The surface this binder covers is mostly loops, edged by strands and a short helix, and it mixes aromatic side chains with charged ones. It belongs to an interleukin-18-like protein from Elasmobranchii, the sharks and rays, and the binder is a nanobody. All structures and binding changes here come from computation, with no experiment to confirm them.

Target sequence: MIKNIYGEVLIAHRDGNAGPVPIFDHRTFAEQTGNDSTNFNLVLYRTQLLKRMPRGIPIVFQIKVAGSDYHMYCTEEGDRKVVKFKEGSAPKNVEDNMKNIIFYQQTFDNTYSQFESAWALGWFLCTEVANRSHILGLKKVEKNQDEMIAVGLENVQ

Starting nanobody: QVQLVESGGGLVQPGGSLRLSCAASGSISSIRIMGWYRQAPGEQRESVASMAKTGKPHYADSVKGRFTISRDNAKNTVALQMNSLKPEDTAVYYCHASLSIGGNASSYWGQGTQVTVSS

Predicted structure:
Amino acid sequence: MIKNIYGEVLIAHRDGNAGPVPIFDHRTFAEQTGNDSTNFNLVLYRTQLLKRMPRGIPIVFQIKVAGSDYHMYCTEEGDRKVVKFKEGSAPKNVEDNMKNIIFYQQTFDNTYSQFESAWALGWFLCTEVANRSHILGLKKVEKNQDEMIAVGLENVQ
Amino acid sequence: QVQLVESGGGLVQPGGSLRLSCAASGSISSIRIMGWYRQAPGEQRESVASMAKTGKPHYADSVKGRFTISRDNAKNTVALQMNSLKPEDTAVYYCHASLSIGGNASSYWGQGTQVTVSS
């Protein structure tokens, strides 16, 4: 499971016939429906050029929702950078034109990681406040450390 | 291993103000973020405001500009100043803390304090 600084679980939430969306919620009933999933798999990619990994280990977030495989990707909607799911499993190999699905796993502190988008360097996966809920988004980190980009990885209970 | 004790709820007229306070005790060195959630009857619990040790405060859109969260790290307390209260702010308000223990994030909740805004 993936958790944020609030202790909320990242959920691939499917509403109707649209593809899943990444939301954060406290573990209530999200894991109880066939339309939701919390069982993310991080696919790690080994580069032959380990000398060029100053940003961390490149990974893809993969999850199965209602029998279909999805992976996380970054894109723009208007002037905002957003995180979405694309149908399909993580590719066997990654190439330069796949930066939008690649995240660099880095240390945030002793408990949490942070995930920098390869597509938008300096932008990190974060918890966003949206209306009355929390969603997964992207945030540019300037100078101060920001707890909103802290992401915890937990093994299955 | 954290206990959260809330105070300051009550009945207030529309346009009035209340100040909620929450004190944390126990394994408080592990607390990463504190904040307030609220739940009205028949609704899901929703985030209201939160603040990490070193970060900026965060607010739900519905309370932004009216509510102010503050955190006293020396006393391990968090307060919510609620101004310009509206009937739709009526709810049970819960103090929340998220902790890092053993590489895992854990949530702790207060018992809740009722806020009622009515004419």

Numbering runs sequentially along each chain and follows no antibody scheme. At the start, the nanobody's three variable loops, CDR1 to CDR3, gather around the target's Ile5, Tyr6, Tyr112 and Glu147, while its framework meets target residues His26, Arg132 and His134. Each round mutates the nanobody and is compared with the baseline, the best design so far.

## Round 1: Arg32His/Ala105Trp

Arg32, in CDR1, rests against the target's Ile5 and Tyr112 and forms salt bridges with Asp109 and Glu147. Ala105, in CDR3, touches target residues Lys3 and Tyr112, with a backbone hydrogen bond to Lys3.

The double mutant ranks far lower, and no reliable complex emerges. Histidine is shorter than arginine and mostly uncharged, while tryptophan needs much more room than alanine. Either could be responsible.

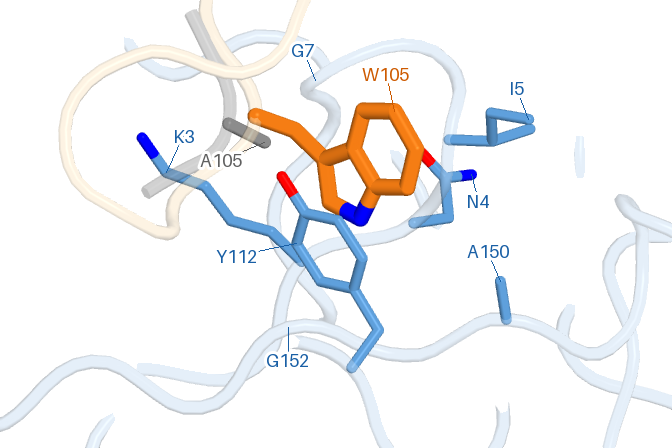
Ala105Trp near target residues Lys3, Ile5 and Tyr112, with the old side chain gray, the new one orange and the target blue. Dashes in these pictures mark polar contacts in a single prediction; the text goes by what most predictions agree on, which may be fewer bonds.

## Round 2: Ala52Thr

Ala52 sits in CDR2, against the target's Glu147. With threonine there, computed binding goes up, and this becomes the baseline.

Thr52 keeps that contact, and nearby Lys56 gains a salt bridge to the target's Asp146, though it also approaches the like-charged Lys139. The slightly larger side chain may settle CDR2 against this acidic patch.

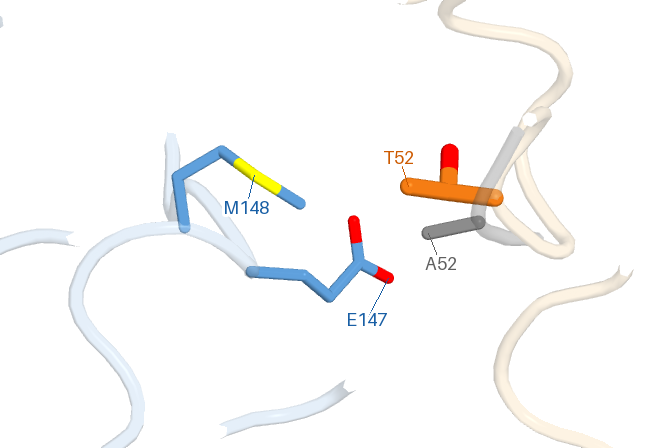
Ala52Thr with target residues Glu147 and Met148.

## Round 3: Gly103Ala

Gly103, in CDR3, only grazes the target's Thr111. Alanine leaves the ranking about level, so glycine stays.

Ala103 brushes target residues Thr111 and Glu154, and the backbone of neighboring Gly102 gains a hydrogen bond to Thr111. A methyl group at this edge seems tolerated but of little use.

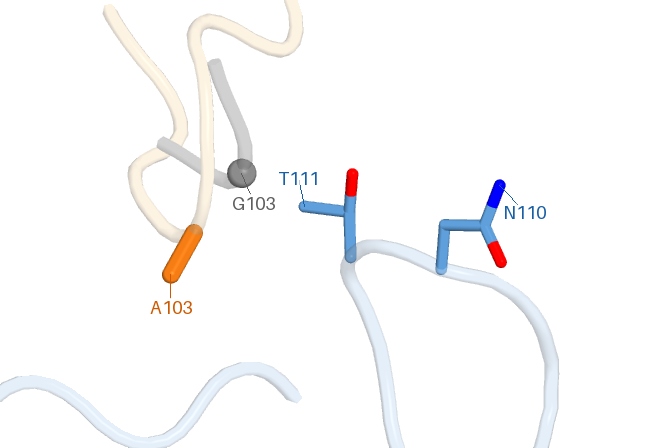
Gly103Ala beside the target's Asn110 and Thr111.

## Round 4: Thr52Asn/Ser98Phe

Thr52 leans on the target's Glu147. Ser98, in CDR3, lies against the target's Tyr6 and hydrogen-bonds to the backbone of Ile5.

This pair comes out far behind in the prediction, without a dependable binding geometry. Phenylalanine may crowd the space beside Tyr6, or asparagine may unsettle CDR2; the two effects cannot be separated.

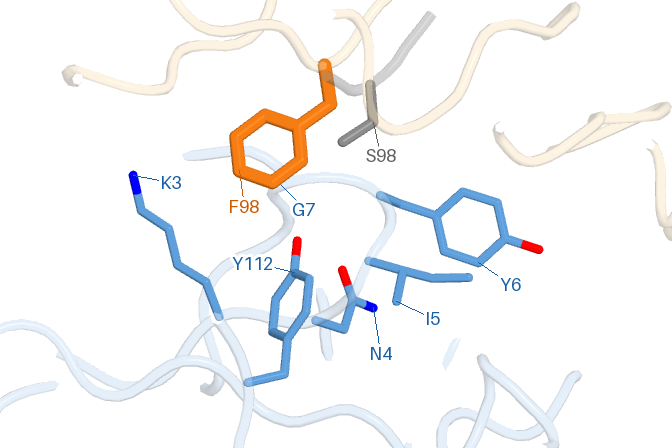
Ser98Phe among target residues Ile5, Tyr6, Gly7 and Tyr112.

## Round 5: His58Phe

His58, in CDR2, contacts the target's Met148. Computed binding is essentially unchanged with phenylalanine, and the baseline stands.

Phe58 reaches the target's Val129 as well as Met148. A nonpolar ring suits those greasy side chains, but the extra contact brings no clear gain here.

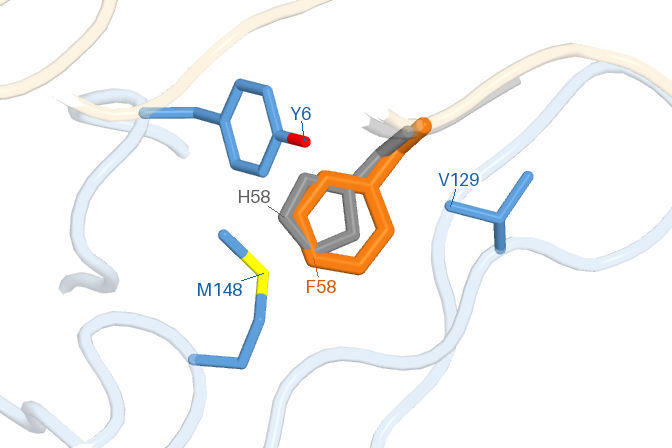
His58Phe with the target's Tyr6, Val129 and Met148.

## Round 6: Arg32Glu

In the current baseline, Arg32 lies along the target's Ile5 and Tyr112 and pairs with Asp109. Reversing its charge is computed to be unfavorable.

Glu32 loses the salt bridge and hardly reaches Ile5 or Tyr112. CDR2 contacts shift too, with Lys56 trading the target's Asp146 for Glu147. This acidic region probably prefers a long, positive side chain.

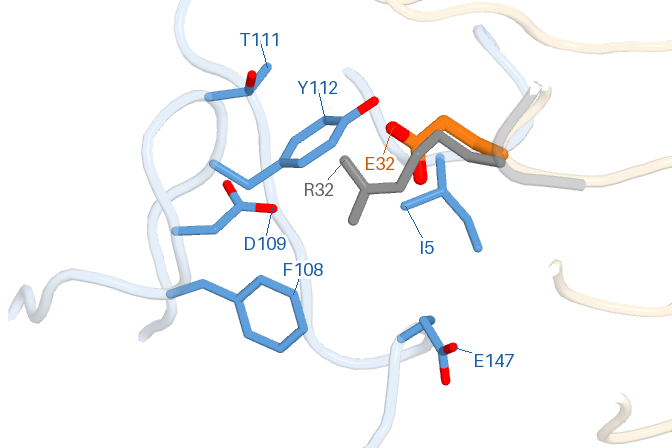
Arg32Glu near target residues Ile5, Asp109, Tyr112 and Glu147.

## Round 7: His58Phe/Ser98Val

His58 touches the target's Met148, while Ser98 meets Tyr6 and the backbone of Ile5. The double mutant is expected to be a stronger binder, and both mutations carry forward.

Phe58 again spans the target's Val129 and Met148. Val98 gives up the hydrogen bond but stays against Tyr6, and Lys53 gains a salt bridge to the target's Glu147. A compact nonpolar group plausibly suits the tyrosine ring. Since Phe58 alone made little difference, valine appears to matter, either by itself or in combination.

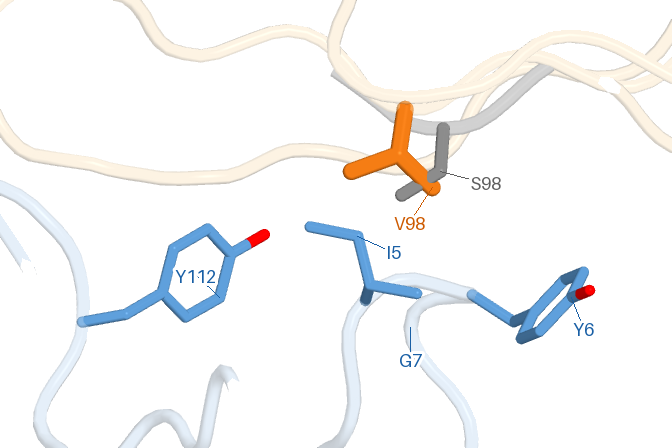
Ser98Val beside the target's Ile5, Tyr6, Gly7 and Tyr112.

## Round 8: Tyr59Gly

Tyr59, in CDR2, makes only glancing contact with the target's Val129. Computed binding drops sharply with glycine.

The faint contact remains, so the interface offers no explanation. Losing the ring and freeing the backbone may weaken the structure that holds neighboring Phe58 in place.

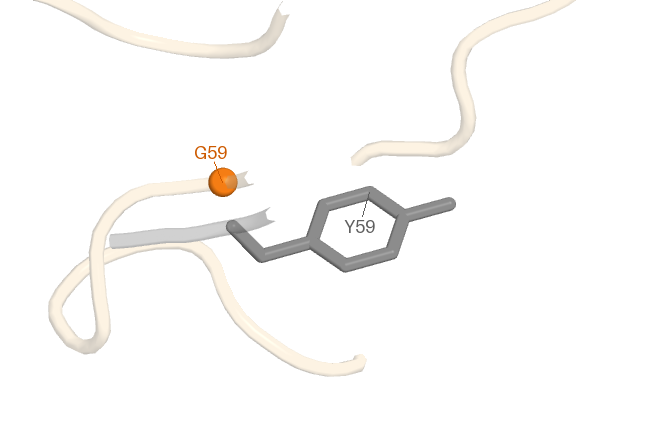
Tyr59Gly, with no target residue close enough to be drawn.

## Round 9: Ala105Gly

Ala105 now rests on the target's Tyr112. Removing its methyl group sends the design far down the ranking.

Gly105 scarcely meets Tyr112. Farther away, the Glu46 and Lys53 salt bridges to the target disappear, as does the His96 hydrogen bond to the target's Tyr6 backbone. A more flexible CDR3 may change how the whole nanobody sits.

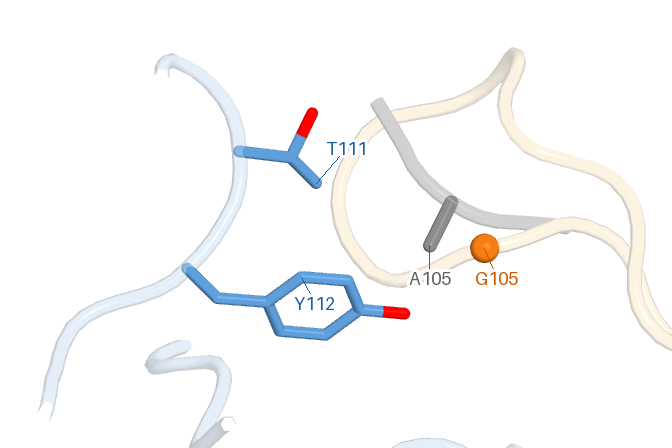
Ala105Gly next to target residues Thr111 and Tyr112.

## Round 10: Ser107Asn

Ser107, near the end of CDR3, lightly brushes the target's Tyr6. Asparagine is computed to be strongly unfavorable.

Yet Asn107 adds contact, pressing against the target's Gly7 and hydrogen-bonding to its backbone. That does not account for the loss, although burying a larger polar group could cost more than the bond returns.

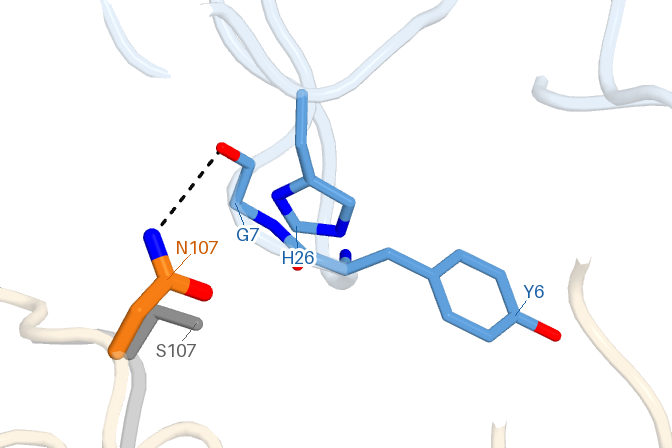
Ser107Asn with the target's Tyr6, Gly7 and His26.

## Round 11: Ser100Asn

Ser100, in CDR3, hydrogen-bonds to the target's Thr111. The asparagine variant is expected to be a much weaker binder.

Asn100 still touches Thr111 but loses the bond, and a new one from the Gly103 backbone evidently does not compensate. Serine's short hydroxyl may simply fit the spacing better.

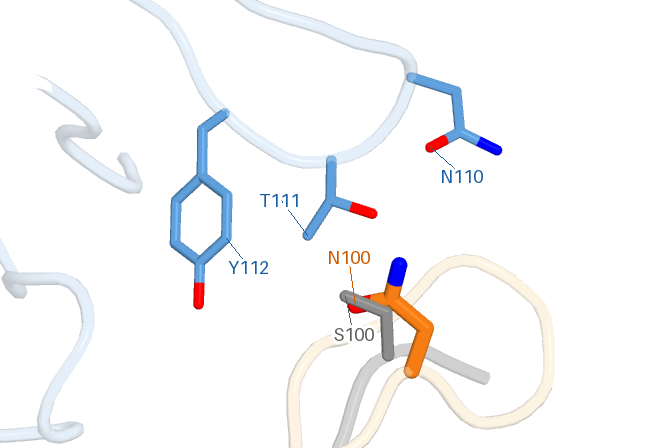
Ser100Asn near target residues Asn110, Thr111 and Tyr112.

## Round 12: Asn104Gln

Asn104, in CDR3, skims the target's Thr111. Lengthening it to glutamine makes no real difference to the prediction, so asparagine stays.

Gln104 is just as loosely engaged, which suggests a side chain facing mostly solvent.

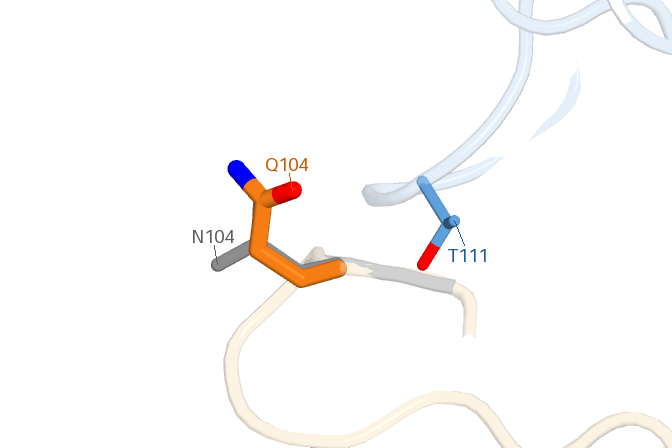
Asn104Gln beside the target's Thr111.

## Round 13: Gly103Lys

Gly103 sits at the fringe of the target's Asn110 and Thr111. Lysine comes out ahead in the prediction and joins the baseline.

Lys103 makes only the same faint contacts, while the Gly102 backbone gains a hydrogen bond to Thr111. That bond also appeared with alanine, without benefit, so it is an incomplete explanation. Longer-range attraction to the target's Asp109 is possible, but no salt bridge appears.

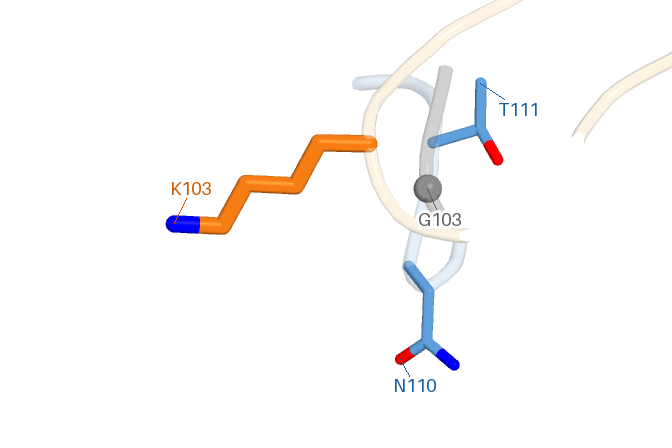
Gly103Lys with target residues Asn110 and Thr111.

## Round 14: Asn104Arg

Asn104 still has only a marginal contact with the target's Thr111. With arginine the design ranks about the same, and the mutation is not kept.

Arg104 finds no new partner. As with glutamine, the side chain probably stays exposed, where its length and charge matter little.

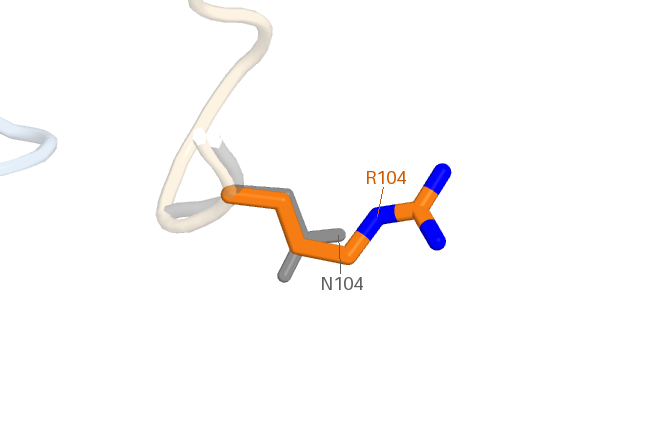
Asn104Arg, with no target residue near enough to be shown.

## Round 15: Ile33Glu

Ile33, in CDR1, nestles against the target's Ile5 and Tyr6. Glutamate ranks far lower, and the prediction no longer settles on a trustworthy complex.

The likely problem is burying a charge in a hydrophobic contact, where it must shed water without gaining an opposite charge as a partner.

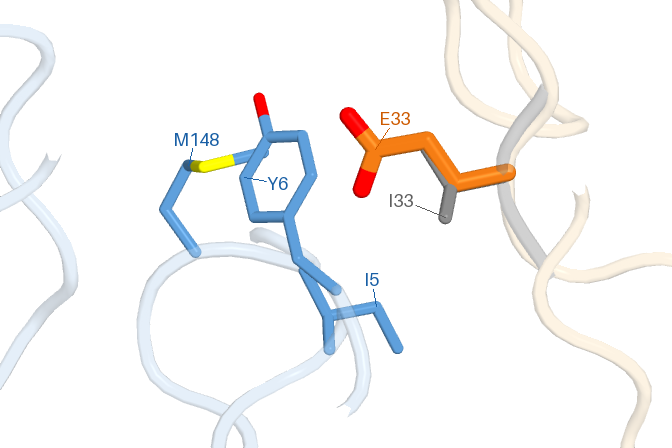
Ile33Glu, laid onto the earlier design's pose, with target residues Ile5, Tyr6 and Met148.

## Round 16: Ser107Asn

With Lys103 in the baseline, Ser107 grazes the target's Tyr6 and His26. Computed binding again falls steeply with asparagine.

Asn107 makes the same contact and backbone hydrogen bond with the target's Gly7. The repeat suggests that the penalty belongs to this substitution, whether position 103 holds glycine or lysine.

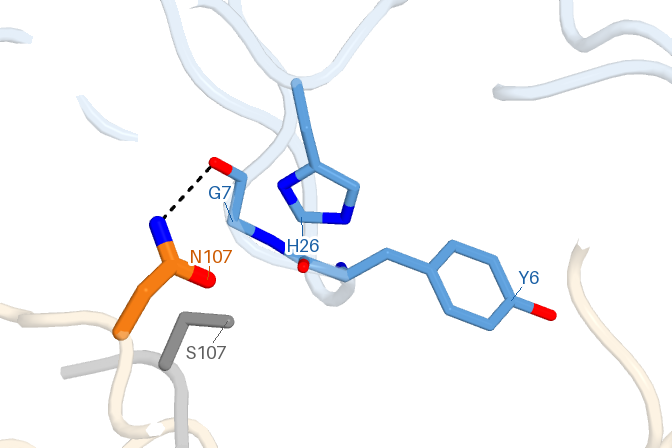
Ser107Asn alongside target residues Tyr6, Gly7 and His26.

## Round 17: Thr54Ser/Ser107Asn

Thr54, in CDR2, has no consistent target contact, and Ser107 remains at the margin of the target's Tyr6 and His26. Together the mutations come out far behind in the prediction.

Ser54 and Thr52 hydrogen-bond to the target's Glu147, and Asn107 again meets Gly7. Meanwhile, Arg32 loses its salt bridge to Glu147 and Ser50 its hydrogen bond to Tyr6. Asn107 alone was enough for a large drop, so Ser54's own effect is unclear.

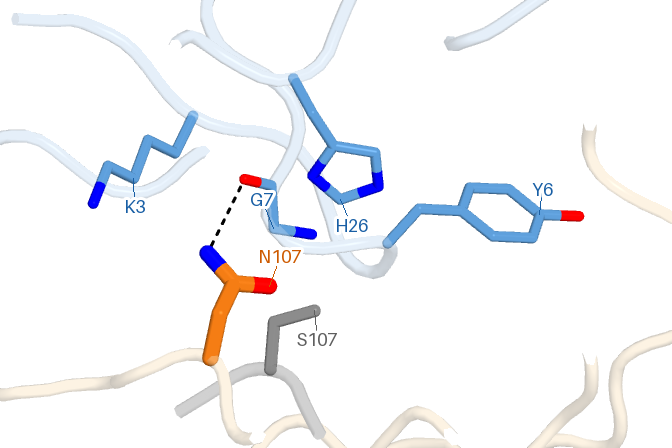
Ser107Asn surrounded by the target's Lys3, Tyr6, Gly7 and His26.

## Round 18: Ala105Ile

Ala105 is now in light contact with the target's Thr111 and Tyr112. Isoleucine is expected to give a weaker binder.

Ile105 lies against target residues Lys3, Thr111, Tyr112 and Gly152, and its backbone hydrogen-bonds to Lys3 and Glu154. However, His96 loses its bond to the target's Tyr6 backbone, as it did with Gly105. Alanine may be the size that best positions CDR3.

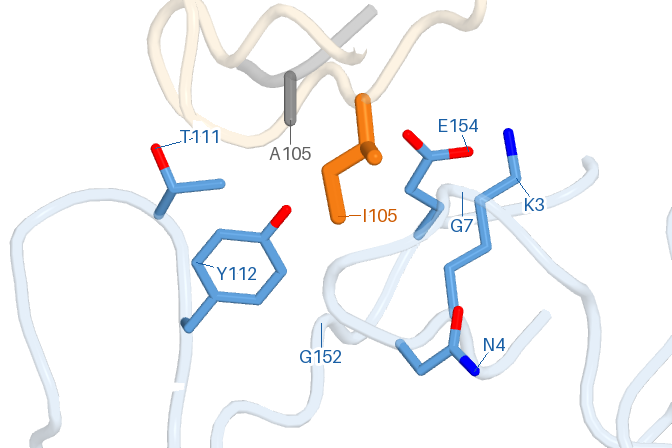
Ala105Ile among target residues Lys3, Thr111, Tyr112, Gly152 and Glu154.

## The final design

The best design comes from round 13 and carries Ala52Thr/His58Phe/Ser98Val/Gly103Lys. It ranks far higher than the start, with a confidently predicted interface.

Final nanobody: QVQLVESGGGLVQPGGSLRLSCAASGSISSIRIMGWYRQAPGEQRESVASMTKTGKPFYADSVKGRFTISRDNAKNTVALQMNSLKPEDTAVYYCHAVLSIGKNASSYWGQGTQVTVSS

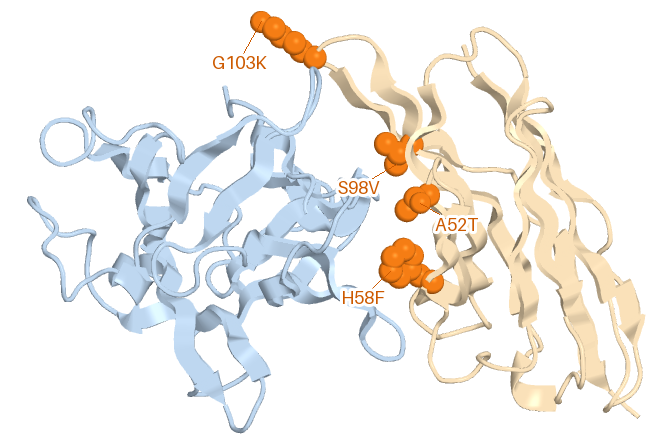
The final complex, with the target pale blue, the nanobody pale orange and side chains that differ from the start as orange spheres.

## What this target wants

The predictions favor nonpolar side chains around the target's Ile5 and Tyr6: isoleucine at binder position 33 and a compact valine at 98. Valine's gain came alongside Phe58, which covers the target's Val129 and Met148. Binder residues Tyr37, Glu46, Ser47, Ser50, His96 and Trp109 complete this side of the modelled interface but were never varied.

Toward the target's acidic Asp109, Asp146 and Glu147, the predictions favor positive charge, supplied by the binder's Arg32, Lys53 and Lys56, with threonine at 52 beside Glu147. In CDR3 they prefer small residues, namely Ser100, Ala105 and Ser107. Lysine helps at 103 for uncertain reasons, while 104 accepts the polar replacements tried.

The computed results argue against glutamate at 32 or 33, glycine at 59 or 105, isoleucine at 105 and asparagine at 100 or 107. Bulky aromatics at 98 and 105 are suspect, though each was tried only with another mutation. Extra contacts alone are a poor guide on this surface, since both Asn107 and Ile105 add them while predicted binding goes down.